The target is a DUF5067 domain-containing protein from Limosilactobacillus, or possibly one domain of it.

Target sequence: MTKVSFYNGLTADDKKLIVFDYEITNKTNKQIDAIAGWQAVFKAYQSNPNTAGELTVGALPADTSEQILNDQTQTIKKGGTVHCRAAYELASDTKNVTLKAYKGDGGRYLGKHVYKIGTFQDQEFDVGVN

Starting antibody Fv: VH: QVQLQESGPGLVAPSQSLSITCTVSGFSLTSHGVNWVRQPPGKGLEWLGMITRFGYTAYNSALKSRLSISKDNSKSQVFLKMNSLHTDDTARYYCARLENSGLYYWGQGTTVTVSS VL: DIVLTQSPASLSASVGETVTITCRASGNVLNLMAWYQQKQGKSPQLLVYYADNLEDGVPSRFSGSGSGTQYSLKINSLQPDDFGSYYCQHNYARFTFGGGTKLEIK

Predicted complex (target, then binder):
């Protein structure tokens, strides 16, 4: 299951992000790097009349849990499942984000999903942290 | 232009708390966050933590039980507090701000010595 | 946290040589790697961001490269002004610095 969120101001570099929360399960006898697995399959885009519109990978938001941070950087054993995050810097606050899937790095196009820009996690700021 | 300047106590006794202030100018703390980095004498750089423009914090996991970062947007000040000091907390402490996913803007740093 | 292992810890080279400093991450940092130069008694200075983007004003003899868990800083045609310490740093998830490389000019 993939959950999609939009962040503003919760990153180390203050970028606006689209963030994907997902699970990955290693069903193989090989070592799997969860981050490399996502990056080999998925690329994110926003429409741009001048370029291909591929989005830059972004830093993880400040609210990312210790378990996600620790688990996604580990090699996944056969039968293991980890929760992971992938973040991308938005080029536009308003245009849809297209997530395209490929059969491995450089492989056959498998399809896409289009996400409308949702509510950013930069709601009216709670002064309790000031 | 963008500037950061650290101000700290110089000498602190072990087991006490450290408080350092980072005063910024040339930008608003509502538009950019601030990072804290320290460097023990003769050793490398160590990231301590950060506070975002909206006040969320993240910390070096090895130190997070002793660290607190806060800010006052109206005074353009960011505060670092570290409890339960040890002599190996002796270091130069820097505040720094990201630009393009790198720490481009640095203060000059302030030296804190932890000694009885 | 992701650990960055920097190699070598110290390096001596002659003016005009090409040197390479490496940084190995314990997990994938997705090219969110920066490189810094630090002169004795000074604050660090950003050289490279996003693994291979050279900061404005940095001489073109510096270059960064790498992906995944392996990154490098290369200095072509070493100059006397290049003496100092070099650090890698990722900002993908909870920032971490490498241990540093002290570059001495013969």
């Amino acid at each position: 299951m993939t959950k999609v969120s939009f962040y503003n101001g919760l990153t180390a570099d203050d970028k606006k992000l689209i963030v994907f929360d997902y699970e990955i399960t290693n069903k193989t006898n090989k070592q799997i790097d969860a981050i490399a697995g996502w990056q080999a399959v998925f690329k994110a885009y926003q429409s741009n009349p001048n370029t291909a519109g591929e989005l830059t990978v972004g830093a993880l938001p400040a609210d990312t849990s210790e378990q996600i941070l620790n688990d996604q950087t580990q090699t996944i054993k056969k039968g293991g499942t980890v929760h992971c995050r992938a973040a991308y810097e938005l080029a536009s606050d308003t245009k849809n984000v297209t997530l395209k899937a490929y059969k491995g790095d450089g492989g056959r196009y498998l399809g896409k999903h289009v996400y409308k820009i949702g509510t950013f996690q930069d709601q009216e700021f709670d002064v309790g942290v000031n | 232009q963008v500037q950061l300047q650290e101000s700290g106590p110089g000498l602190v006794a072990p087991s006490q708390s450290l408080s350092i202030t980072c005063t910024v100018s040339g930008f608003s703390l509502t538009s950019h966050g601030v990072n804290w980095v320290r460097q023990p004498p003769g050793k490398g750089l160590e990231w301590l933590g950060m506070i975002t423009r909206f006040g969320y914090t993240a910390y070096n996991s090895a130190l997070k039980s002793r660290l607190s970062i806060s800010k006052d947007n109206s005074k353009s000040q960011v505060f670092l507090k570290m409890n339960s000091l040890h002599t190996d907390d002796t270091a130069r402490y820097y505040c720094a701000r990201l630009e393009n996913s790198g720490l481009y803007y640095w203060g000059q740093g302030t030296t804190v010595t932890v000694s009885s | 946290d992701i650990v960055l292992t920097q190699s070598p810890a110290s390096l001596s080279a002659s003016v005009g040589e090409t040197v390479t400093i490496t940084c190995r991450a314990s997990g994938n940092v997705l090219n969110l790697m920066a490189w810094y130069q630090q002169k004795q008694g000074k604050s660090p200075q950003l050289l490279v961001y996003y693994a291979d983007n050279l900061e404005d004003g940095v001489p073109s003899r510096f270059s960064g490269s790498g992906s995944g868990t392996q990154y490098s800083l290369k200095i072509n045609s070493l100059q006397p002004d290049d003496f100092g310490s070099y650090y890698c740093q990722h900002n993908y998830a909870r920032f971490t610095f490498g241990g540093g490389t002290k570059l001495e000019i013969k």

The site includes a loop from N8 to K15 bearing the acidic pair D13 and D14, a stretch from T56 to T73, and residues such as I35, E89, D122 and F125. Numbering is sequential along each chain rather than by an antibody scheme, and residues without a heavy-chain or light-chain label are the target's. Every structure and outcome here is computed, not measured.

## Variant 1

Light-chain Y92F and R94N replace a tyrosine that touches L60 and hydrogen-bonds to Q72, and an arginine that pairs with E66 and lies against L69. Following these changes, the target is predicted to be bound worse than by the template, the best design so far. The phenylalanine keeps the backbone bond to L60 and meets I35, while the asparagine finds no lasting partner. Losing the Q72 and E66 links together may be the cost.

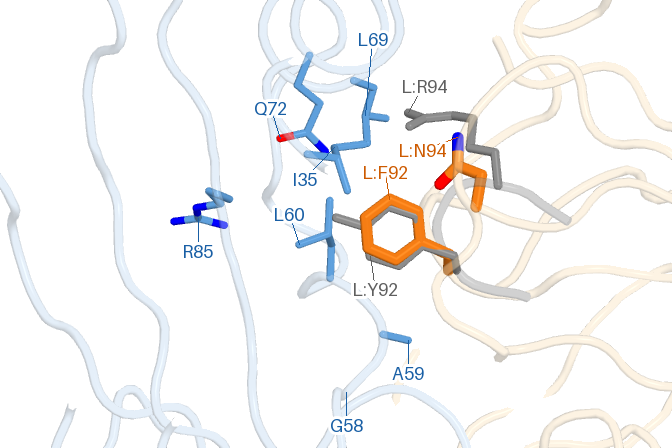
Light-chain Y92F and R94N near I35, L60, L69 and Q72, with old side chains gray, new ones orange and target residues blue. These views use one predicted model apiece and draw its polar contacts as dashes; a bond that most other predictions lack is treated as absent in the text.

## Variant 2

Heavy-chain S31P, G33K and Y56T come with light-chain L32I. The serine grazes D14, the glycine backbone bonds to it, the tyrosine rests on L10 and F125, and the leucine skims V57 to A59. The model says this set greatly weakens the interface. No reliable binding arrangement emerges, so contacts cannot explain the result, though lysine may crowd the space that glycine occupied.

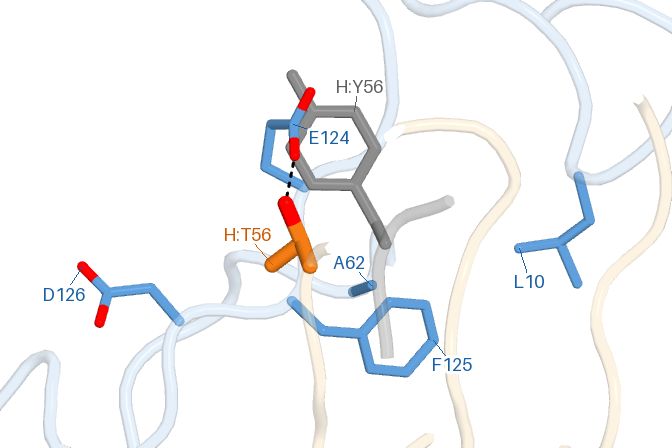
Heavy-chain Y56T near L10, A62 and F125.

## Variant 3

Heavy-chain F54I replaces a CDR-H2 ring lying against N8, G9 and D122. It leaves the predicted hold on the target tighter, and this variant becomes the template. Isoleucine keeps G9 and D122 and adds L10 and F125, while heavy-chain Y56 gains A62 and D63. The compact, branched side chain probably fits this hydrophobic patch better.

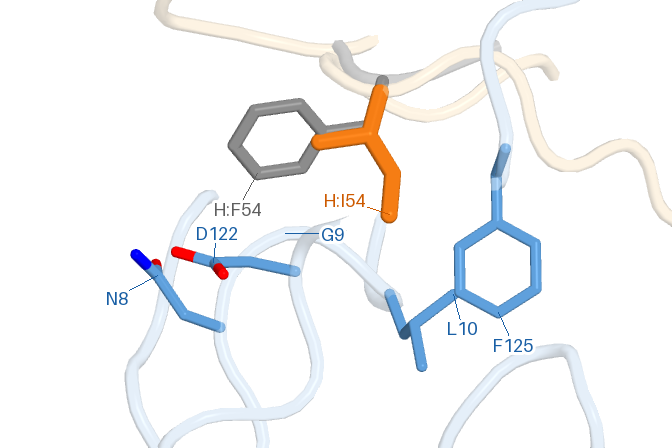
Heavy-chain F54I among G9, L10, D122 and F125.

## Variant 4

Heavy-chain G33A and L98A change a CDR-H1 glycine that just reaches A12 and a CDR-H3 leucine against A12 and D13. The variant is a keeper, expected to bind better, and both changes enter the template. The first alanine meets A12 and bonds to D14 through its backbone; the second retains the leucine's partners. Heavy-chain N100 and S101 gain hydrogen bonds to K15 and D13, respectively. Redistributing bulk may let the target loop settle more snugly.

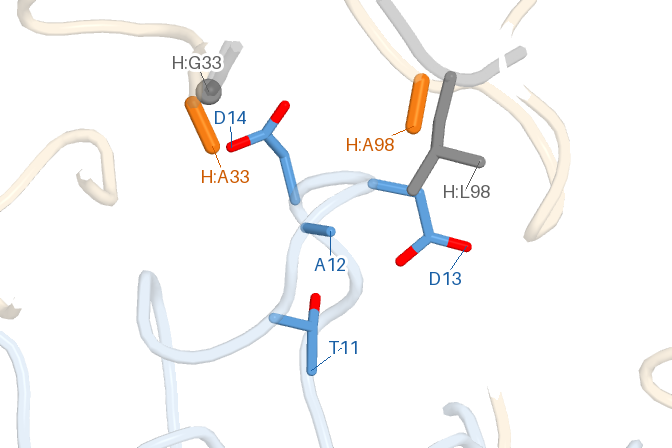
Heavy-chain G33A and L98A around A12, D13 and D14.

## Variant 5

Heavy-chain S101D replaces a serine hydrogen-bonded to D13, and light-chain N28G removes a side chain touching I35. Following these changes, the target is expected to be bound worse than by the template. The aspartate sits near D13 and E89, the glycine scarcely reaches I35, and heavy-chain N100 loses K15. Repulsion between acids is a plausible cause, though the glycine may contribute.

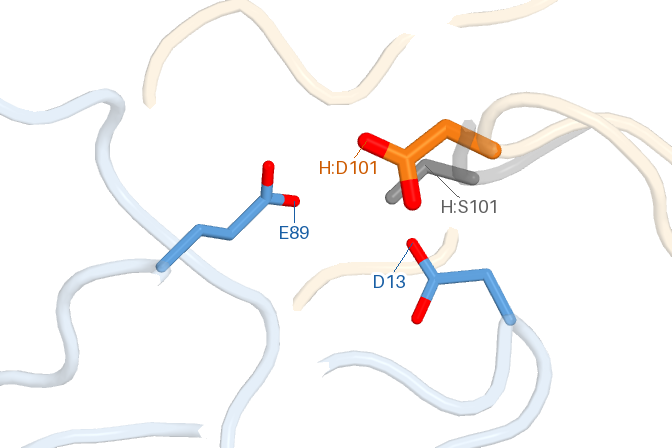
Heavy-chain S101D near D13 and E89.

## Variant 6

Heavy-chain G55K and S101R change a glycine at the edge of F125 and V127, and the serine bonded to D13. The model says the interface stays about as strong, so the template stands. Lysine touches E124, and arginine forms a salt bridge with E89 but approaches K15. That like charge, plus lost hydrogen bonds to D13 and K15, may cancel the gain.

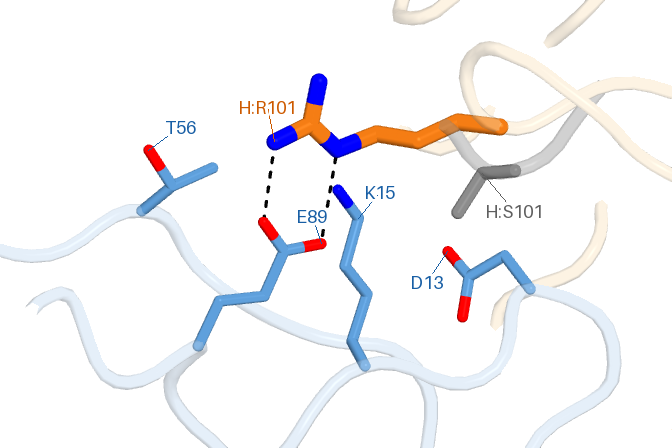
Heavy-chain S101R near D13, K15 and E89.

## Variant 7

Light-chain N91G and Y92I alter CDR-L3, where the asparagine brushes A12 and A59 and the tyrosine contacts I35, L60 and Q72. They leave the computed hold about as it was and are not kept. Glycine only grazes A59, and isoleucine retains just the backbone bond to L60. New contacts, from heavy-chain T52 to G9 and light-chain L32 to G58, may compensate.

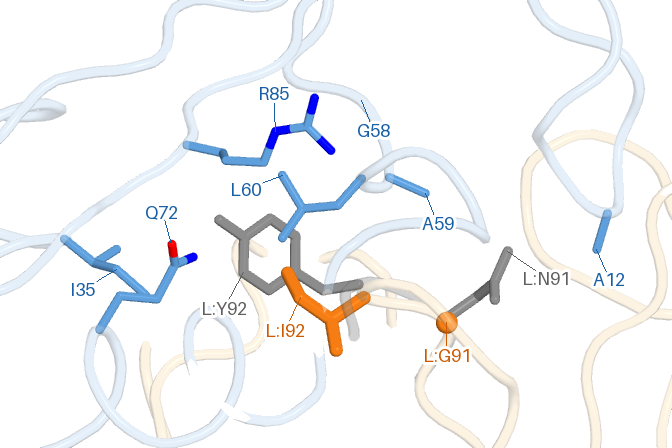
Light-chain N91G and Y92I near A59, L60 and Q72.

## Variant 8

Heavy-chain Y56N, A98P and S101A join light-chain Y50K. The heavy-chain tyrosine spans L10, A62, D63 and F125, the alanine meets A12 and D13, the serine bonds to D13, and the light-chain tyrosine contacts T56 and E89. This variant is dropped, as it is predicted to bind far worse. Lysine pairs with E89 and asparagine touches E124 and F125, but both changed CDR-H3 positions disengage. Contacts to G9, A12 and D14 also go, suggesting that one salt bridge cannot replace a grip on that loop.

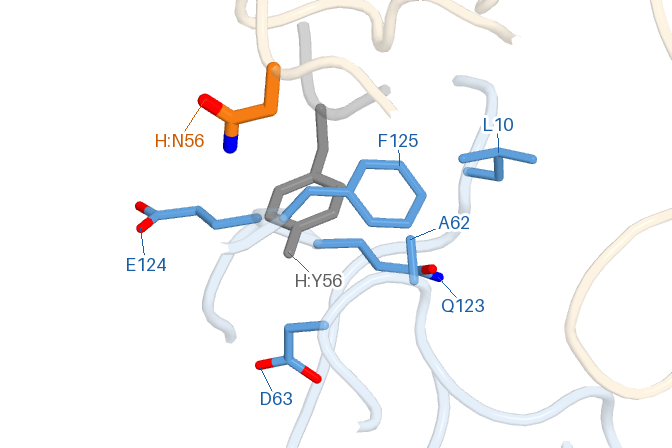
Heavy-chain Y56N near L10, A62, E124 and F125.

## Variant 9

Light-chain N91H replaces the asparagine that brushes A12 and A59. Following this change, the target is predicted to be bound about as well as by the template, which stays. Histidine only skims D13 and A59, probably too lightly to matter.

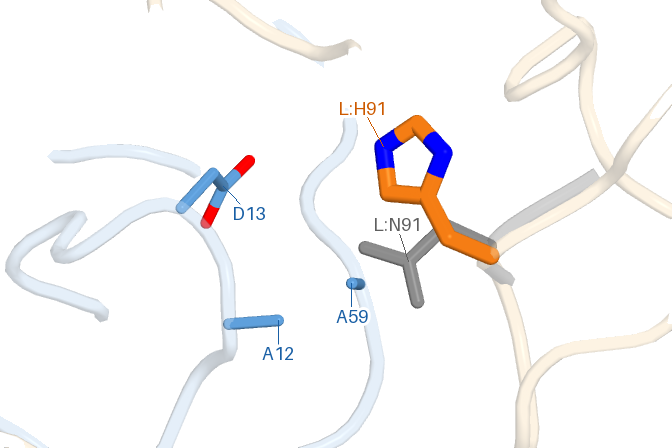
Light-chain N91H near A12, D13 and A59.

## Variant 10

Heavy-chain A33S adds a hydroxyl to the alanine that touches A12 and bonds through its backbone to D14. The model says interface strength is essentially unchanged, and alanine stays. Serine keeps those contacts and adds hydrogen bonds to D14 and the T11 backbone, while heavy-chain H32 loses D14. The new bonds may only repay the cost of taking a hydroxyl out of water.

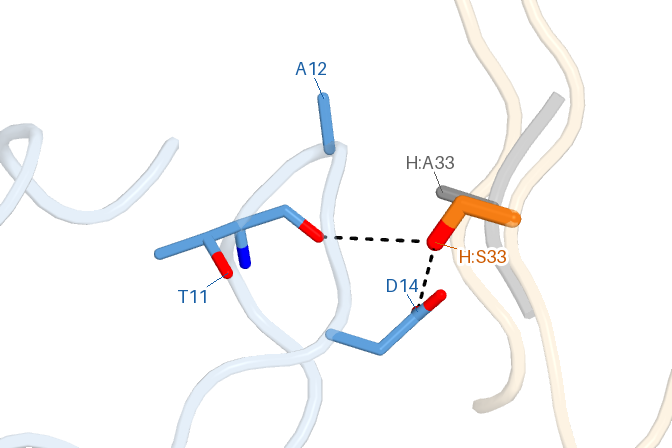
Heavy-chain A33S beside T11, A12 and D14.

## Variant 11

Heavy-chain Y56W changes the tyrosine spanning L10, A62, D63 and F125. Light-chain L32R, Y50R and R94G replace, in order, the partners of A59, of T56 and E89, and of A62 and L69. Together they leave the modelled hold much as it was, and none is kept. Tryptophan retains L10 and F125. Light-chain R32 forms salt bridges with D13 and E89, but the other two light-chain positions largely let go, and CDR-H3 loses bonds to D13 and K15. Gains and losses appear to balance.

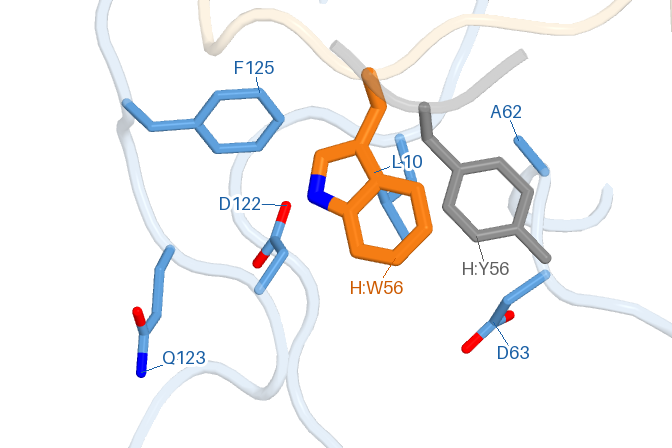
Heavy-chain Y56W near L10, A62, D63 and F125.

## Variant 12

Heavy-chain A33S and A58S come with light-chain N91H and F95I. The first alanine contacts A12 and D14, the second has no stable partner, the asparagine brushes A12 and A59, and the phenylalanine rests on A12. The variant is a keeper, predicted to bind better, and becomes the template.

Heavy-chain S33 adds a bond to D14, and heavy-chain S58 grazes A62. Light-chain H91 now sits against A12 and A59, while light-chain I95 draws back from A12. Heavy-chain A33S and light-chain N91H are each neutral alone, so the gain presumably needs the other changes or the combination. Perhaps the smaller isoleucine makes room for histidine.

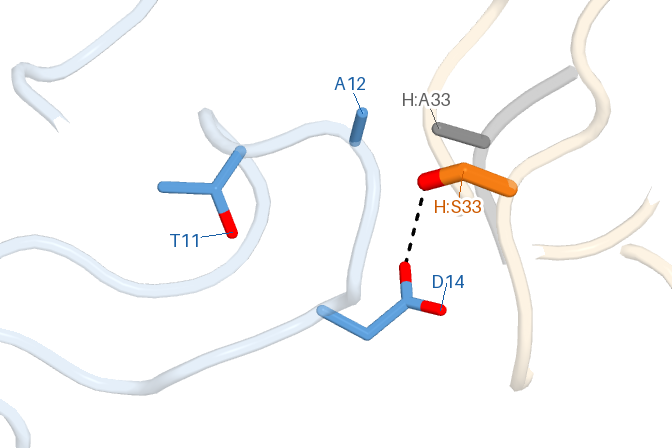
Heavy-chain A33S with T11, A12 and D14.

## Variant 13

Heavy-chain S33I and I54E replace the serine at A12 and D14 and the isoleucine against G9, L10 and D122. Following these changes, the target is expected to be bound far worse than by the template. The binder shifts, the new isoleucine meets L10 and T11 instead, and glutamate lies near D122. Crowding and charge repulsion are both plausible, and this variant cannot separate them.

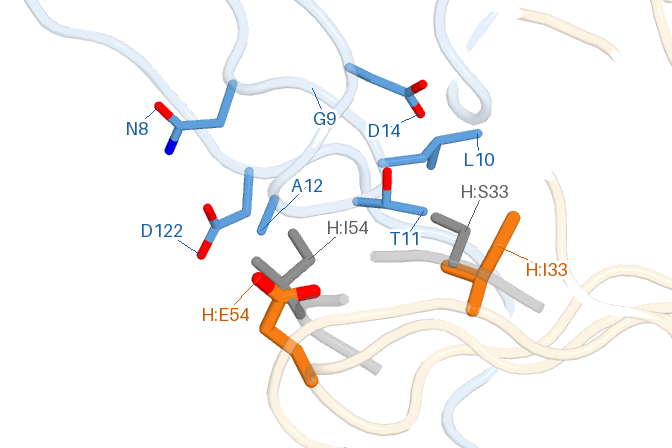
Heavy-chain S33I and I54E near L10, T11, D14 and D122.

## Variant 14

Light-chain R94V removes the arginine paired with E66. The model says the interface remains about as strong, and the template stands. Valine makes no lasting contact, and small gains and losses occur along the loop around A12. The salt bridge seems dispensable here, perhaps because water competes for both charges.

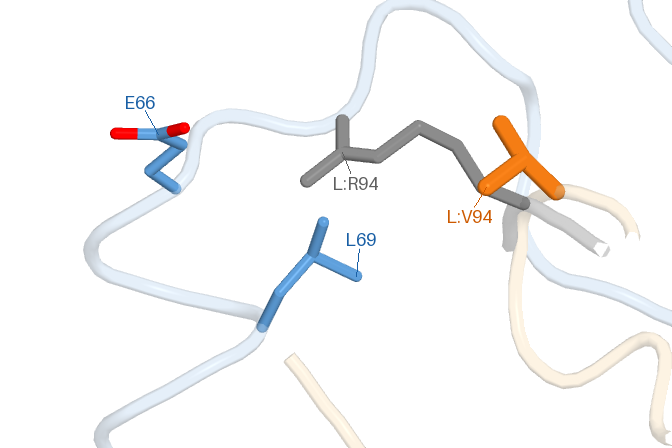
Light-chain R94V near E66 and L69.

## Variant 15

Heavy-chain H32K changes a histidine that grazes D14. Light-chain H91W, R94H and I95F replace the histidine against A12 and A59, the arginine paired with E66, and the isoleucine skimming A12. They leave the predicted hold looser than the template's. Lysine touches D14, and tryptophan and phenylalanine both meet A12, but the E66 bridge and contacts with A59 go. Heavy-chain S33 also loses A12, so two large rings may overfill that region.

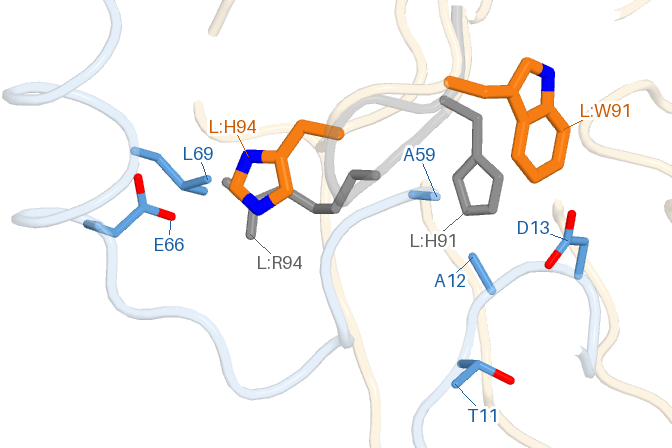
Light-chain H91W and R94H near A12, A59, E66 and L69.

## Variant 16

Heavy-chain G55N gives a side chain to a glycine that just reaches F125. The variant brings no real gain or loss in predicted binding and is not kept. Asparagine hydrogen-bonds to E124 and the F125 backbone and touches V127, while heavy-chain R53 loses G9. The richer contacts do not explain the flat result.

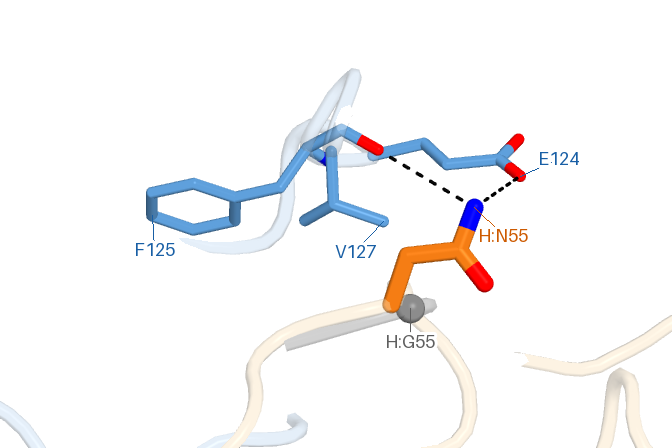
Heavy-chain G55N beside E124, F125 and V127.

## Variant 17

Heavy-chain Y56R and N100Y replace the tyrosine spanning L10, A62, D63 and F125 and the asparagine bonded to K15. Following these changes, the target is predicted to be bound worse than by the template. Arginine keeps only L10 and D63, the new tyrosine finds no stable partner, and heavy-chain S101 loses its backbone bond to D13. Both the lost aromatic surface and the lost hydrogen bonds may contribute.

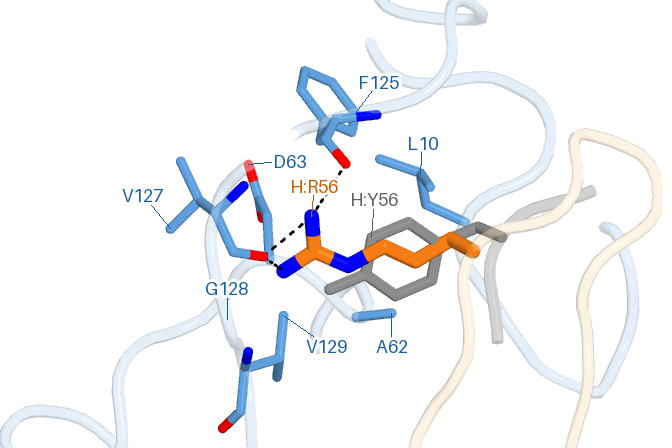
Heavy-chain Y56R near L10, A62, D63 and F125.

## What the predictions favor

The best design is variant 12: VH: QVQLQESGPGLVAPSQSLSITCTVSGFSLTSHSVNWVRQPPGKGLEWLGMITRIGYTSYNSALKSRLSISKDNSKSQVFLKMNSLHTDDTARYYCARAENSGLYYWGQGTTVTVSS VL: DIVLTQSPASLSASVGETVTITCRASGNVLNLMAWYQQKQGKSPQLLVYYADNLEDGVPSRFSGSGSGTQYSLKINSLQPDDFGSYYCQHHYARITFGGGTKLEIK

It carries heavy-chain G33S, F54I, A58S and L98A with light-chain N91H and F95I. Its interface is modelled with confidence, and it is predicted to bind far better than the start.

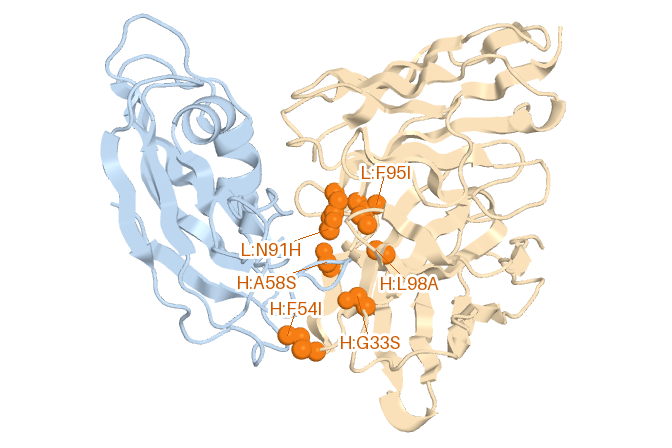
The final complex, with the target pale blue, the binder pale orange and side chains that differ from the start as orange spheres.

The predictions favor a close fit around the target loop from N8 to K15. That means alanine or serine at heavy-chain 33, accompanied by alanine at heavy-chain 98, with heavy-chain N100 and S101 supplying hydrogen bonds to K15 and D13. The patch at L10 and F125 suits isoleucine at heavy-chain 54, the only change shown to help alone, and an aromatic ring at heavy-chain 56.

Light-chain H91 and I95 do well together within the best combination, and light-chain 92 keeps its backbone bond to L60 with every side chain tried. Light-chain 94 and heavy-chain 55 appear more tolerant, and extra polar contacts do not by themselves improve predicted binding.

The warnings come from combined changes and so are less certain. The predictions disfavor bulk at heavy-chain 33, paired large rings at light-chain 91 and 95, loss of the ring at heavy-chain 56, and acidic side chains at heavy-chain 54 or 101, which face the target's own acids.